Tuning a minibinder against a LysM domain

The target is a LysM peptidoglycan-binding domain-containing protein from an Acidobacteriota bacterium.

Target sequence: MASLDELKAKYNAVLEKGHDVGLSVQNLNLEGDKILIRGVVPTDYAKNELWDVVKKIDANVSDAVIDINVQSGLTYKVASGDTLSKIAKRFYGDAGSYPKIFEANRDKLSDPDKIQVGQELKLS

Starting binder: MEEVKKLLKNPKFLEELEEDPDEVLEMVAELMLEEGEEIKQVKVNGPLLALDLEEEDDYYIITAYEYNWETKEEGKYTAKIKKKQ

In silico complex, binder last:
Amino acid sequence: MASLDELKAKYNAVLEKGHDVGLSVQNLNLEGDKILIRGVVPTDYAKNELWDVVKKIDANVSDAVIDINVQSGLTYKVASGDTLSKIAKRFYGDAGSYPKIFEANRDKLSDPDKIQVGQELKLS
Amino acid sequence: MEEVKKLLKNPKFLEELEEDPDEVLEMVAELMLEEGEEIKQVKVNGPLLALDLEEEDDYYIITAYEYNWETKEEGKYTAKIKKKQ
């Protein structure tokens, strides 16, 4: 029977990828013999990227319960060097999706080229 | 260091991109590679242009995404550029 620490080590790449694609972890614990990884992501792309990593670790998903759902309205805090097209590439996998982020934030943004460090933007 | 931005500010850039996207995008990709950038976002006499340079084994894919946020019109141009030895 694997410990929680052992299962966290096995599935660490899921958590690392989760950080990259905006996973908000709600649960990370043992559920019986399996690690439960529950959370929300901003886009279908993010969910698919996480599932690709899960399947690469263990194609049968034999010792994990993966409960990841897409939730609208999740936000991202603008970092130095960000543009909407870079943010779109990160969370949608497609720089061309930057209009979706702009349109979701029309209440804060009048120009898609004028985002500011520290600004909270809805991703979807 | 902002040679891509200088190219994109040419008043005929959008016309040239529309007429010969492969030639224009090859020039853009070469400049982005020299500057070490994979994604660039620049205003071009109206619309916002997002440039995405992706590397594959034998070639680069350069895509330009146009967006006019007043009309919500979108445009897309893609070129595939073989890597030089």

All structures and changes in binding here come from computation, not from experiment.

1. What happens when binder glutamate 66 changes to valine? In the starting design, our first parent, Glu66 only grazes target Tyr98. Result: The candidate ranks far lower, and the prediction cannot place it reliably on the target. So faint a contact doesn't explain so large a drop.

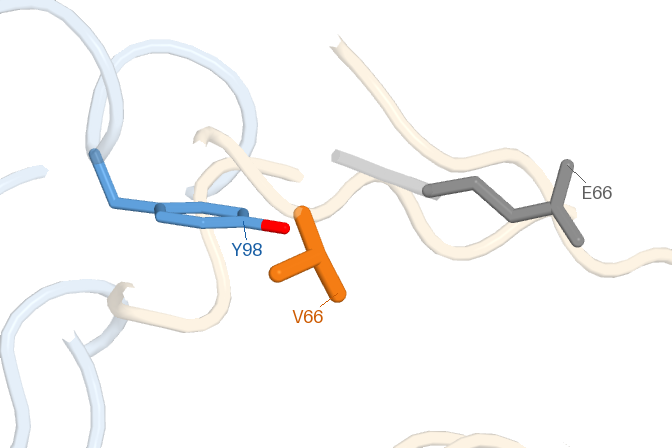
Glutamate 66 to valine near Tyr98, with the old side chain gray, the new one orange and the target blue. Throughout, dashed lines are the polar contacts of just the one model drawn; the text counts only contacts that most of the models share.

2. How does the binder take aspartate 52 to histidine plus tyrosine 65 to histidine? Asp52 forms a salt bridge with target Lys89 and touches Ala95, while Tyr65 hydrogen-bonds to target Asp94 and covers Ala95 and Gly96. Result: It comes out behind in the prediction. His52 keeps only a touch on Lys89, His65 only Gly96, and binder Glu54 also loses its bridge to Lys89. Weaker charge pairing and thinner cover may both contribute.

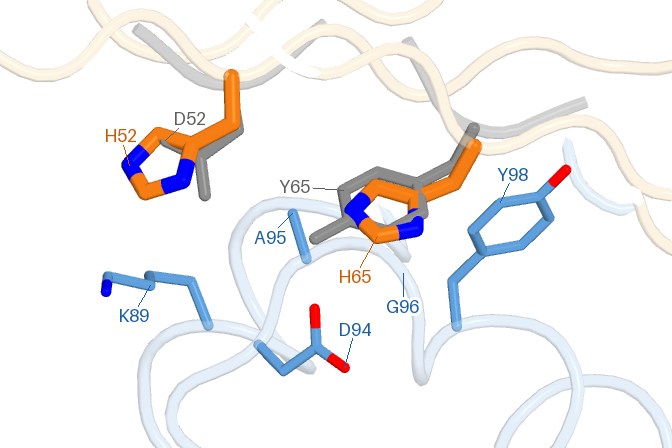
Histidines at 52 and 65 beside target Lys89, Asp94, Ala95 and Gly96.

3. What about aspartate 52 to tryptophan with glutamate 54 to tryptophan? Both acids sit on the binder's second strand and pair with target Lys89. Result: This one falls far behind, with no trustworthy model of the complex. Two bulky neutral rings probably leave the lysine crowded and without a countercharge.

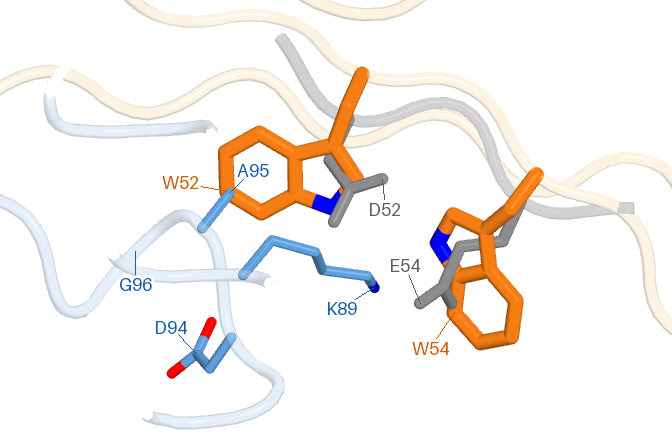
Tryptophans at 52 and 54 near target Lys89 and Ala95.

4. What does alanine 50 to glycine do? The methyl group of Ala50, also on the second strand, rests against target Tyr98. Result: The ranking drops steeply and the binding arrangement becomes uncertain. Glycine removes that methyl and tends to loosen strands, either of which could be responsible.

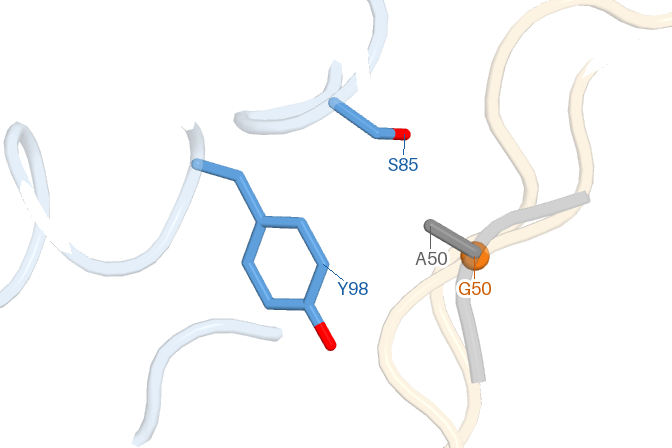
Alanine 50 to glycine beside target Ser85 and Tyr98.

5. Where do tyrosine 65 to glutamine and tyrosine 67 to valine lead? On the third strand, Tyr65 meets target Asp94, Ala95 and Gly96, while Tyr67 lies against target Tyr98 and Pro99 and hydrogen-bonds to Glu103. Result: The pair ranks much lower, and no convincing docked structure emerges. Losing two broad aromatic faces is a plausible cause, though their shares can't be separated.

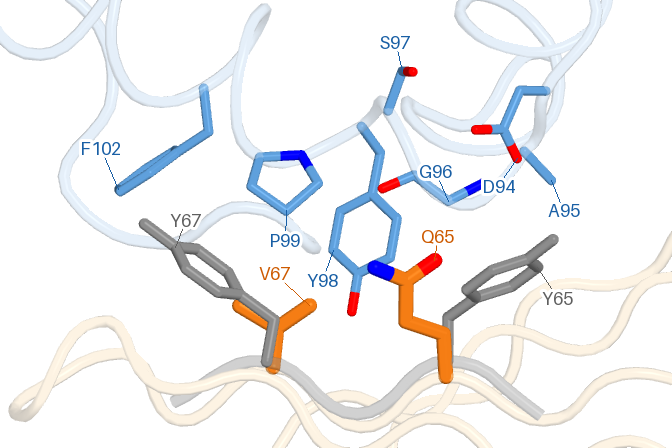
Gln65 and Val67 along the target stretch from Asp94 to Phe102.

6. What follows from proline 47 to lysine with tryptophan 69 to alanine? Pro47 has no lasting target contact. Trp69, in a loop, touches target Phe102, Asp111 and Pro112, and hydrogen-bonds to the backbone of Ser110 and, through its own backbone, to Arg106. Result: The candidate comes out ahead in the prediction and becomes the parent. Ala69 keeps Phe102 and the Arg106 bond, while Lys47 stays off the interface. The large ring is apparently dispensable, and removing a proline may steady the second strand, but neither mutation can claim the gain alone.

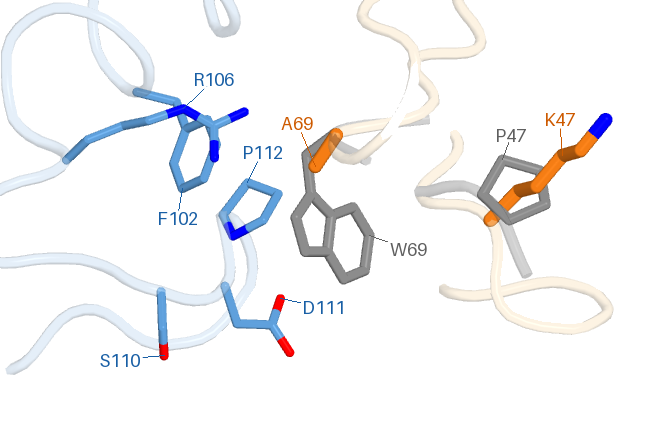
Proline 47 to lysine and tryptophan 69 to alanine, with target Phe102, Arg106 and Pro112.

7. How does leucine 48 to lysine fare? Leu48 nestles against target Tyr98, Pro112 and Asp113, and its backbone hydrogen-bonds to Tyr98. Result: It ranks far lower. Lys48 forms salt bridges with target Asp111 and Asp113 but abandons Tyr98, and binder Lys43 loses its own bridge to Asp111. The new charge pairs seem a poor trade for the hold on Tyr98.

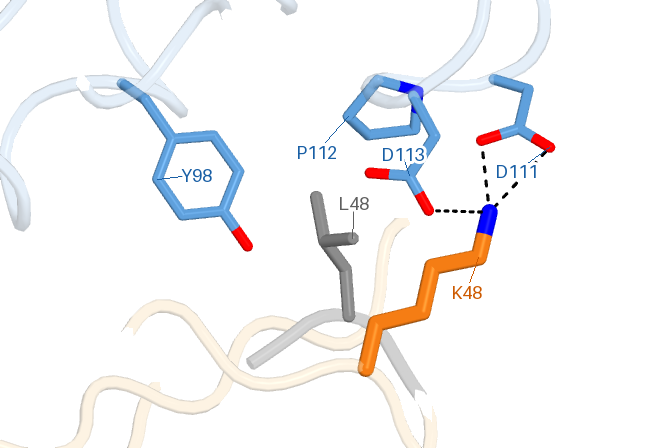
Leucine 48 to lysine among target Tyr98, Asp111, Pro112 and Asp113.

8. What is the effect of tyrosine 67 to leucine? The ring of Tyr67 contacts target Tyr98 and Pro99, and its hydroxyl reaches Glu103. Result: The candidate lands far behind, without a dependable placement on the target. This single mutation suggests that greasiness is not enough here, since leucine offers neither a flat ring nor a hydroxyl.

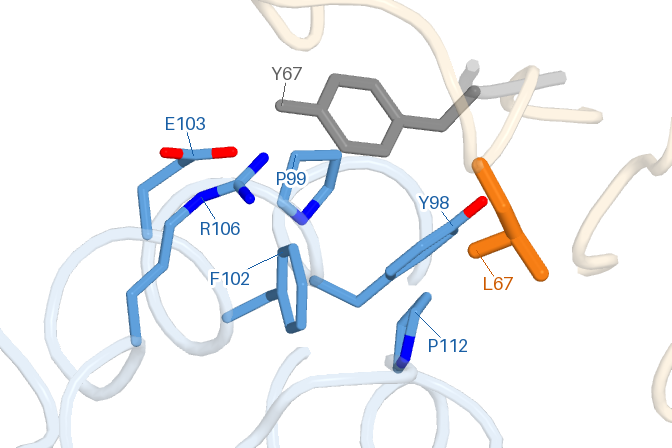
Tyrosine 67 to leucine near target Tyr98, Pro99, Phe102 and Glu103.

9. And lysine 43 to glutamine? Lys43, on the first strand, makes a salt bridge with target Asp111. Result: The candidate ranks higher and takes over as parent. Gln43 hydrogen-bonds to target Asp111 and Asp113 and leans on Pro112. Binder Gln41 settles against Ser85 and Tyr98, although Leu48 loses its backbone bond to Tyr98. A shorter, neutral amide may fit this acidic loop more snugly than lysine does.

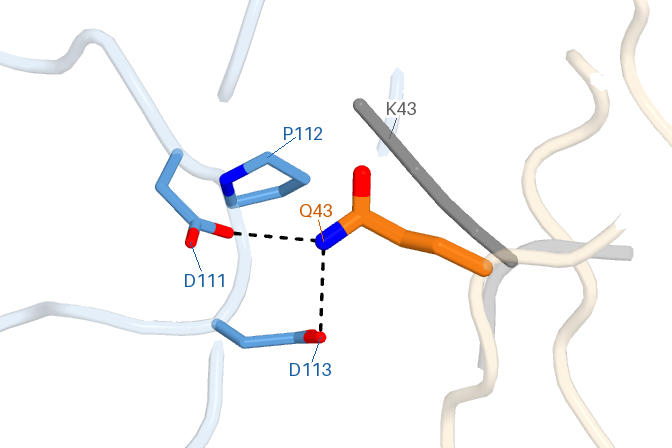
Lysine 43 to glutamine beside target Asp111, Pro112 and Asp113.

10. What comes of glutamine 41 to tyrosine with aspartate 52 to asparagine? Gln41 hydrogen-bonds to the target backbone at Leu84, Ser85 and Pro112, and to the side chains of Ser85 and Asp113. Asp52 pairs with target Lys89. Result: The prediction puts this candidate far behind and leaves its position in doubt. Tyrosine probably can't reproduce the amide's bonding network, and asparagine lacks the charge for a salt bridge.

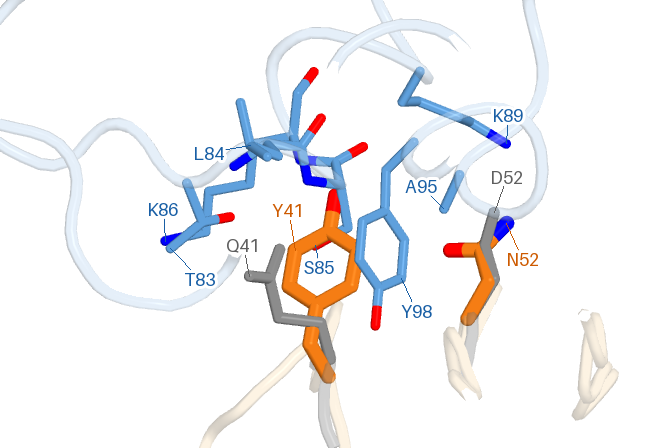
Tyr41 and Asn52 with target Leu84, Ser85, Lys89 and Tyr98.

11. What do lysine 40 to histidine and leucine 48 to phenylalanine bring? Lys40 just brushes target Ser85, and Leu48 now lies against target Tyr98 and Pro99. Result: The candidate ranks about level, so the parent stays. His40 remains marginal, while Phe48 keeps leucine's contacts and adds target Phe102. That gain may be offset as binder Gln43 loses its bond to Asp111 and binder Lys72 its salt bridge to Glu103.

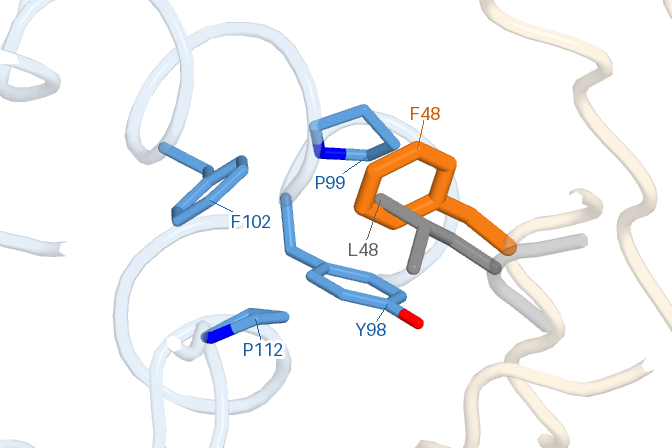
Leucine 48 to phenylalanine with target Tyr98, Pro99, Phe102 and Pro112.

12. How do glutamate 70 to lysine and glutamate 74 to histidine play out? Neither Glu70, in a loop, nor Glu74, on the fourth strand, touches the target consistently. Result: Together they rank lower. His74 reaches target Pro99 and Lys70 stays clear, but binder Gln41 loses its bond to the Pro112 backbone and its contact with Tyr98. The cost may be indirect, and the local contacts don't account for it.

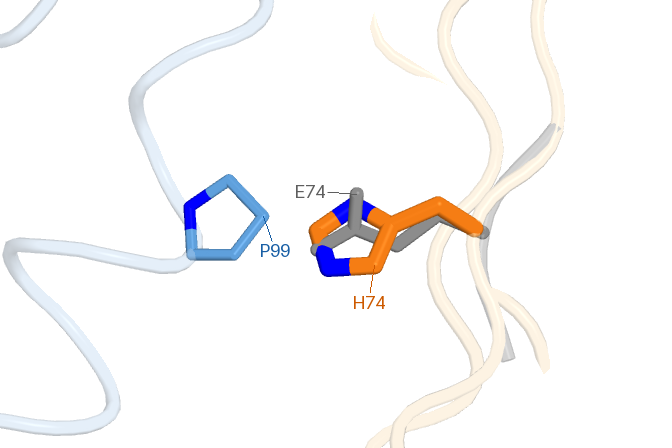
Glutamate 74 to histidine next to target Pro99.

13. What happens with isoleucine 39 to alanine and glutamine 41 to aspartate? Ile39 sits against target Ser85, Lys86 and Lys89, while Gln41 links Leu84 and Ser85 to Pro112 and Asp113. Result: This candidate comes out behind in the prediction. Ala39 reaches only Lys86, and Asp41 holds Leu84 and Ser85 but drops Pro112 and Asp113. Both side chains look too short, and aspartate cannot donate hydrogen bonds as the amide does.

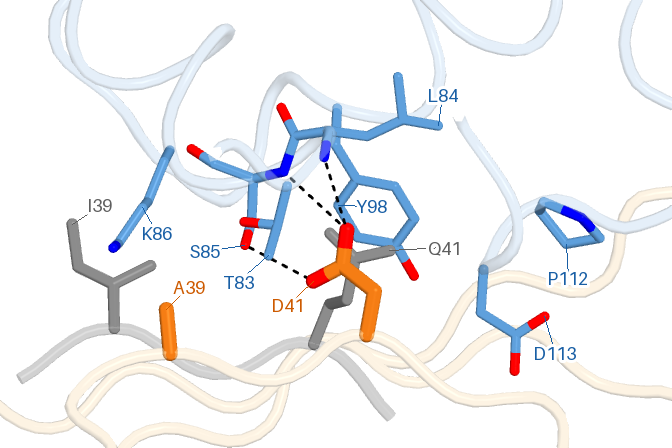
Ala39 and Asp41 near target Leu84, Ser85, Lys86, Pro112 and Asp113.

14. What about leucine 48 to serine with tyrosine 65 to phenylalanine? In this parent, Leu48 touches target Tyr98 and Pro99, and Tyr65 touches target Asp94 and Gly96. Result: The pair ranks higher, and both mutations carry forward. Ser48 hydrogen-bonds to Tyr98 and Asp113, regains the backbone bond to Tyr98 and touches Pro112. Phe65 covers Ala95 and Gly96, and binder Tyr67 recovers its bond to Glu103. Serine plausibly satisfies nearby polar groups while phenylalanine preserves the ring, though the credit can't be divided.

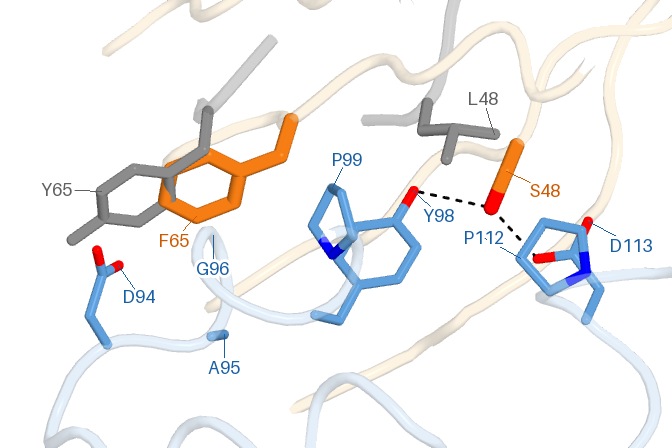
Ser48 and Phe65 with target Ala95, Gly96, Tyr98, Pro112 and Asp113.

15. What does leucine 49 to tyrosine change? Leu49, on the second strand, only skims target Tyr98 and Asp113. Result: It is roughly a tie, and the parent is kept. Tyr49 still hardly meets Tyr98, so it probably adds little to the interface. Binder Gln43 picks up bonds to target Asp111 and Asp113 without lifting the ranking.

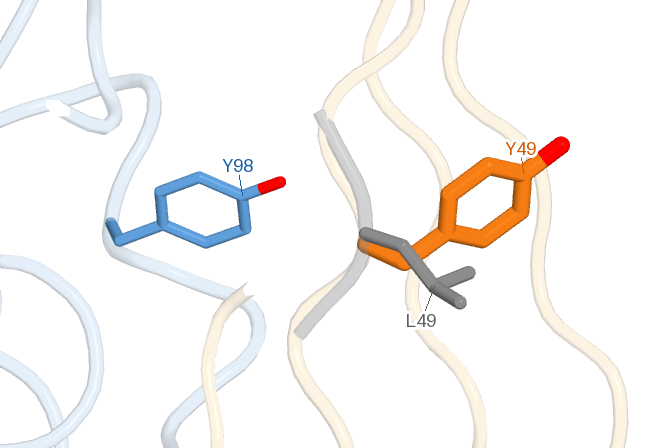
Leucine 49 to tyrosine near target Tyr98.

16. Where do alanine 50 to valine and tyrosine 67 to histidine leave the binder? Ala50 touches target Tyr98, and Tyr67 rests on target Pro99 and Phe102 while bonding to Glu103. Result: It ends up far behind in the prediction. Val50 adds contact with Ser85 and Ala95, but His67 keeps only Pro99, and binder Gln41 loses its bond to Leu84. Valine may wedge the surfaces apart, and histidine seems too short to replace tyrosine.

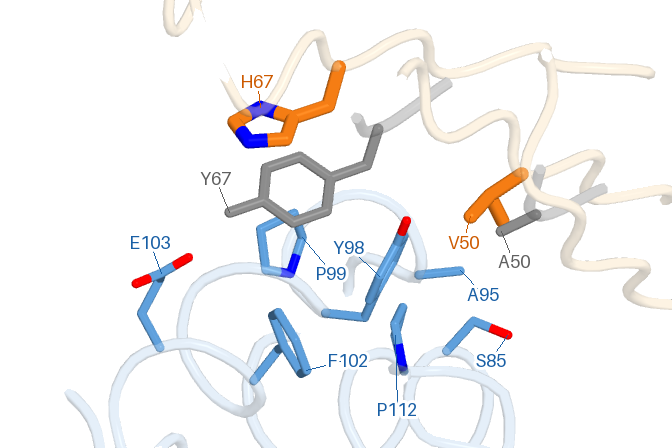
Val50 and His67 with target Ser85, Tyr98, Pro99, Phe102 and Glu103.

17. How do isoleucine 39 to leucine and alanine 50 to lysine fare? Ile39 contacts target Ser85, Lys86 and Lys89, and Ala50 lies against target Tyr98. Result: They rank much lower. Leu39 lets go of Ser85, and although Lys50 forms a salt bridge with target Asp113, binder Gln41 loses its bonds to Leu84 and Ser85. The long lysine probably pushes the glutamine out of place.

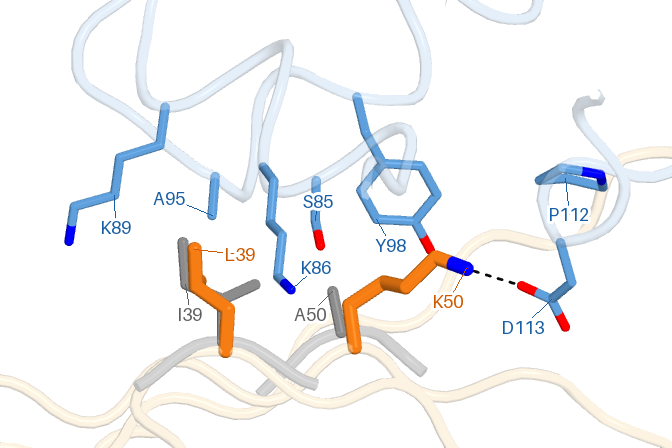
Leu39 and Lys50 with target Ser85, Lys86, Lys89, Tyr98 and Asp113.

18. What follows from leucine 49 to phenylalanine with phenylalanine 65 to methionine? Leu49 makes only glancing contact with target Tyr98 and Asp113, while Phe65 covers target Ala95 and Gly96. Result: The ranking falls sharply. Phe49 stays peripheral, and Met65 keeps only Gly96. Since an aromatic at 49 was tolerated in candidate 15, the lost ring at 65 is the likelier cause.

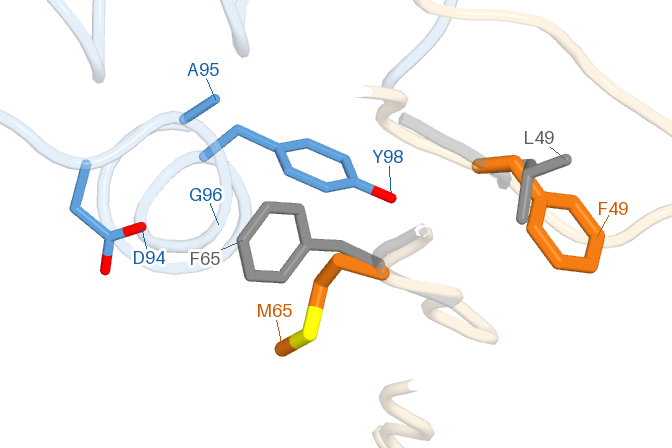
Phe49 and Met65 near target Ala95, Gly96 and Tyr98.

19. What does glutamine 41 to tyrosine do by itself? Gln41 touches target Thr83 and Tyr98 and hydrogen-bonds to Leu84, Ser85, Pro112 and Asp113. Result: The candidate comes out far behind in the prediction. Tyr41 presses against Tyr98, Pro112 and Asp113 but makes none of those bonds, and binder Ser48 loses its bond to Asp113. This site appears to need the amide's hydrogen bonds more than extra surface.

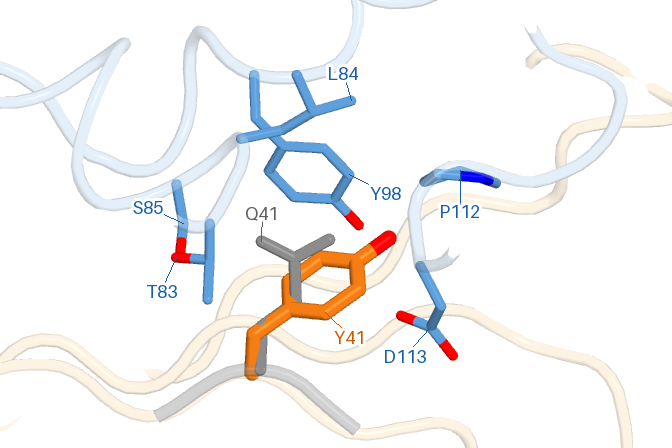
Glutamine 41 to tyrosine among target Leu84, Ser85, Tyr98, Pro112 and Asp113.

The best design is candidate 14, which ranks far higher than the start and has a confidently predicted interface. It carries lysine 43 to glutamine, proline 47 to lysine, leucine 48 to serine, tyrosine 65 to phenylalanine and tryptophan 69 to alanine.

Final binder: MEEVKKLLKNPKFLEELEEDPDEVLEMVAELMLEEGEEIKQVQVNGKSLALDLEEEDDYYIITAFEYNAETKEEGKYTAKIKKKQ

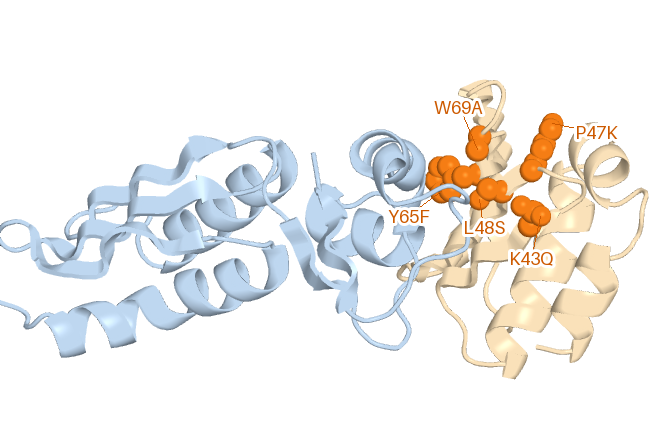
The final complex, with the target pale blue, the binder pale orange and side chains that differ from the start as orange spheres.

For this target, the predictions favor a binder that surrounds Tyr98 with compact side chains. Binder Gln41 ties target Leu84 and Ser85 to Pro112 and Asp113, Ser48 hydrogen-bonds to Tyr98 and Asp113, and Ala50 fits closely against Tyr98. Neutral glutamine is preferred to lysine at 43.

Farther out, the predictions favor binder Ile39 against target Ser85, Lys86 and Lys89, with acids at 52 and 54 for Lys89. Position 65 suits a six-membered aromatic ring over Ala95 and Gly96, and 67 a tyrosine spanning Pro99, Phe102 and Glu103, with binder Lys72 also pairing with Glu103. Alanine is enough at 69, whose backbone bonds to target Arg106.

The designs that rank lower suggest avoiding tyrosine or aspartate at 41, glycine or extra bulk at 50, valine at 66, and the loss of those rings and acids. Lysines at 48 or 50 are also disfavored, since their salt bridges to the target's acidic loop come at the expense of existing hydrogen bonds.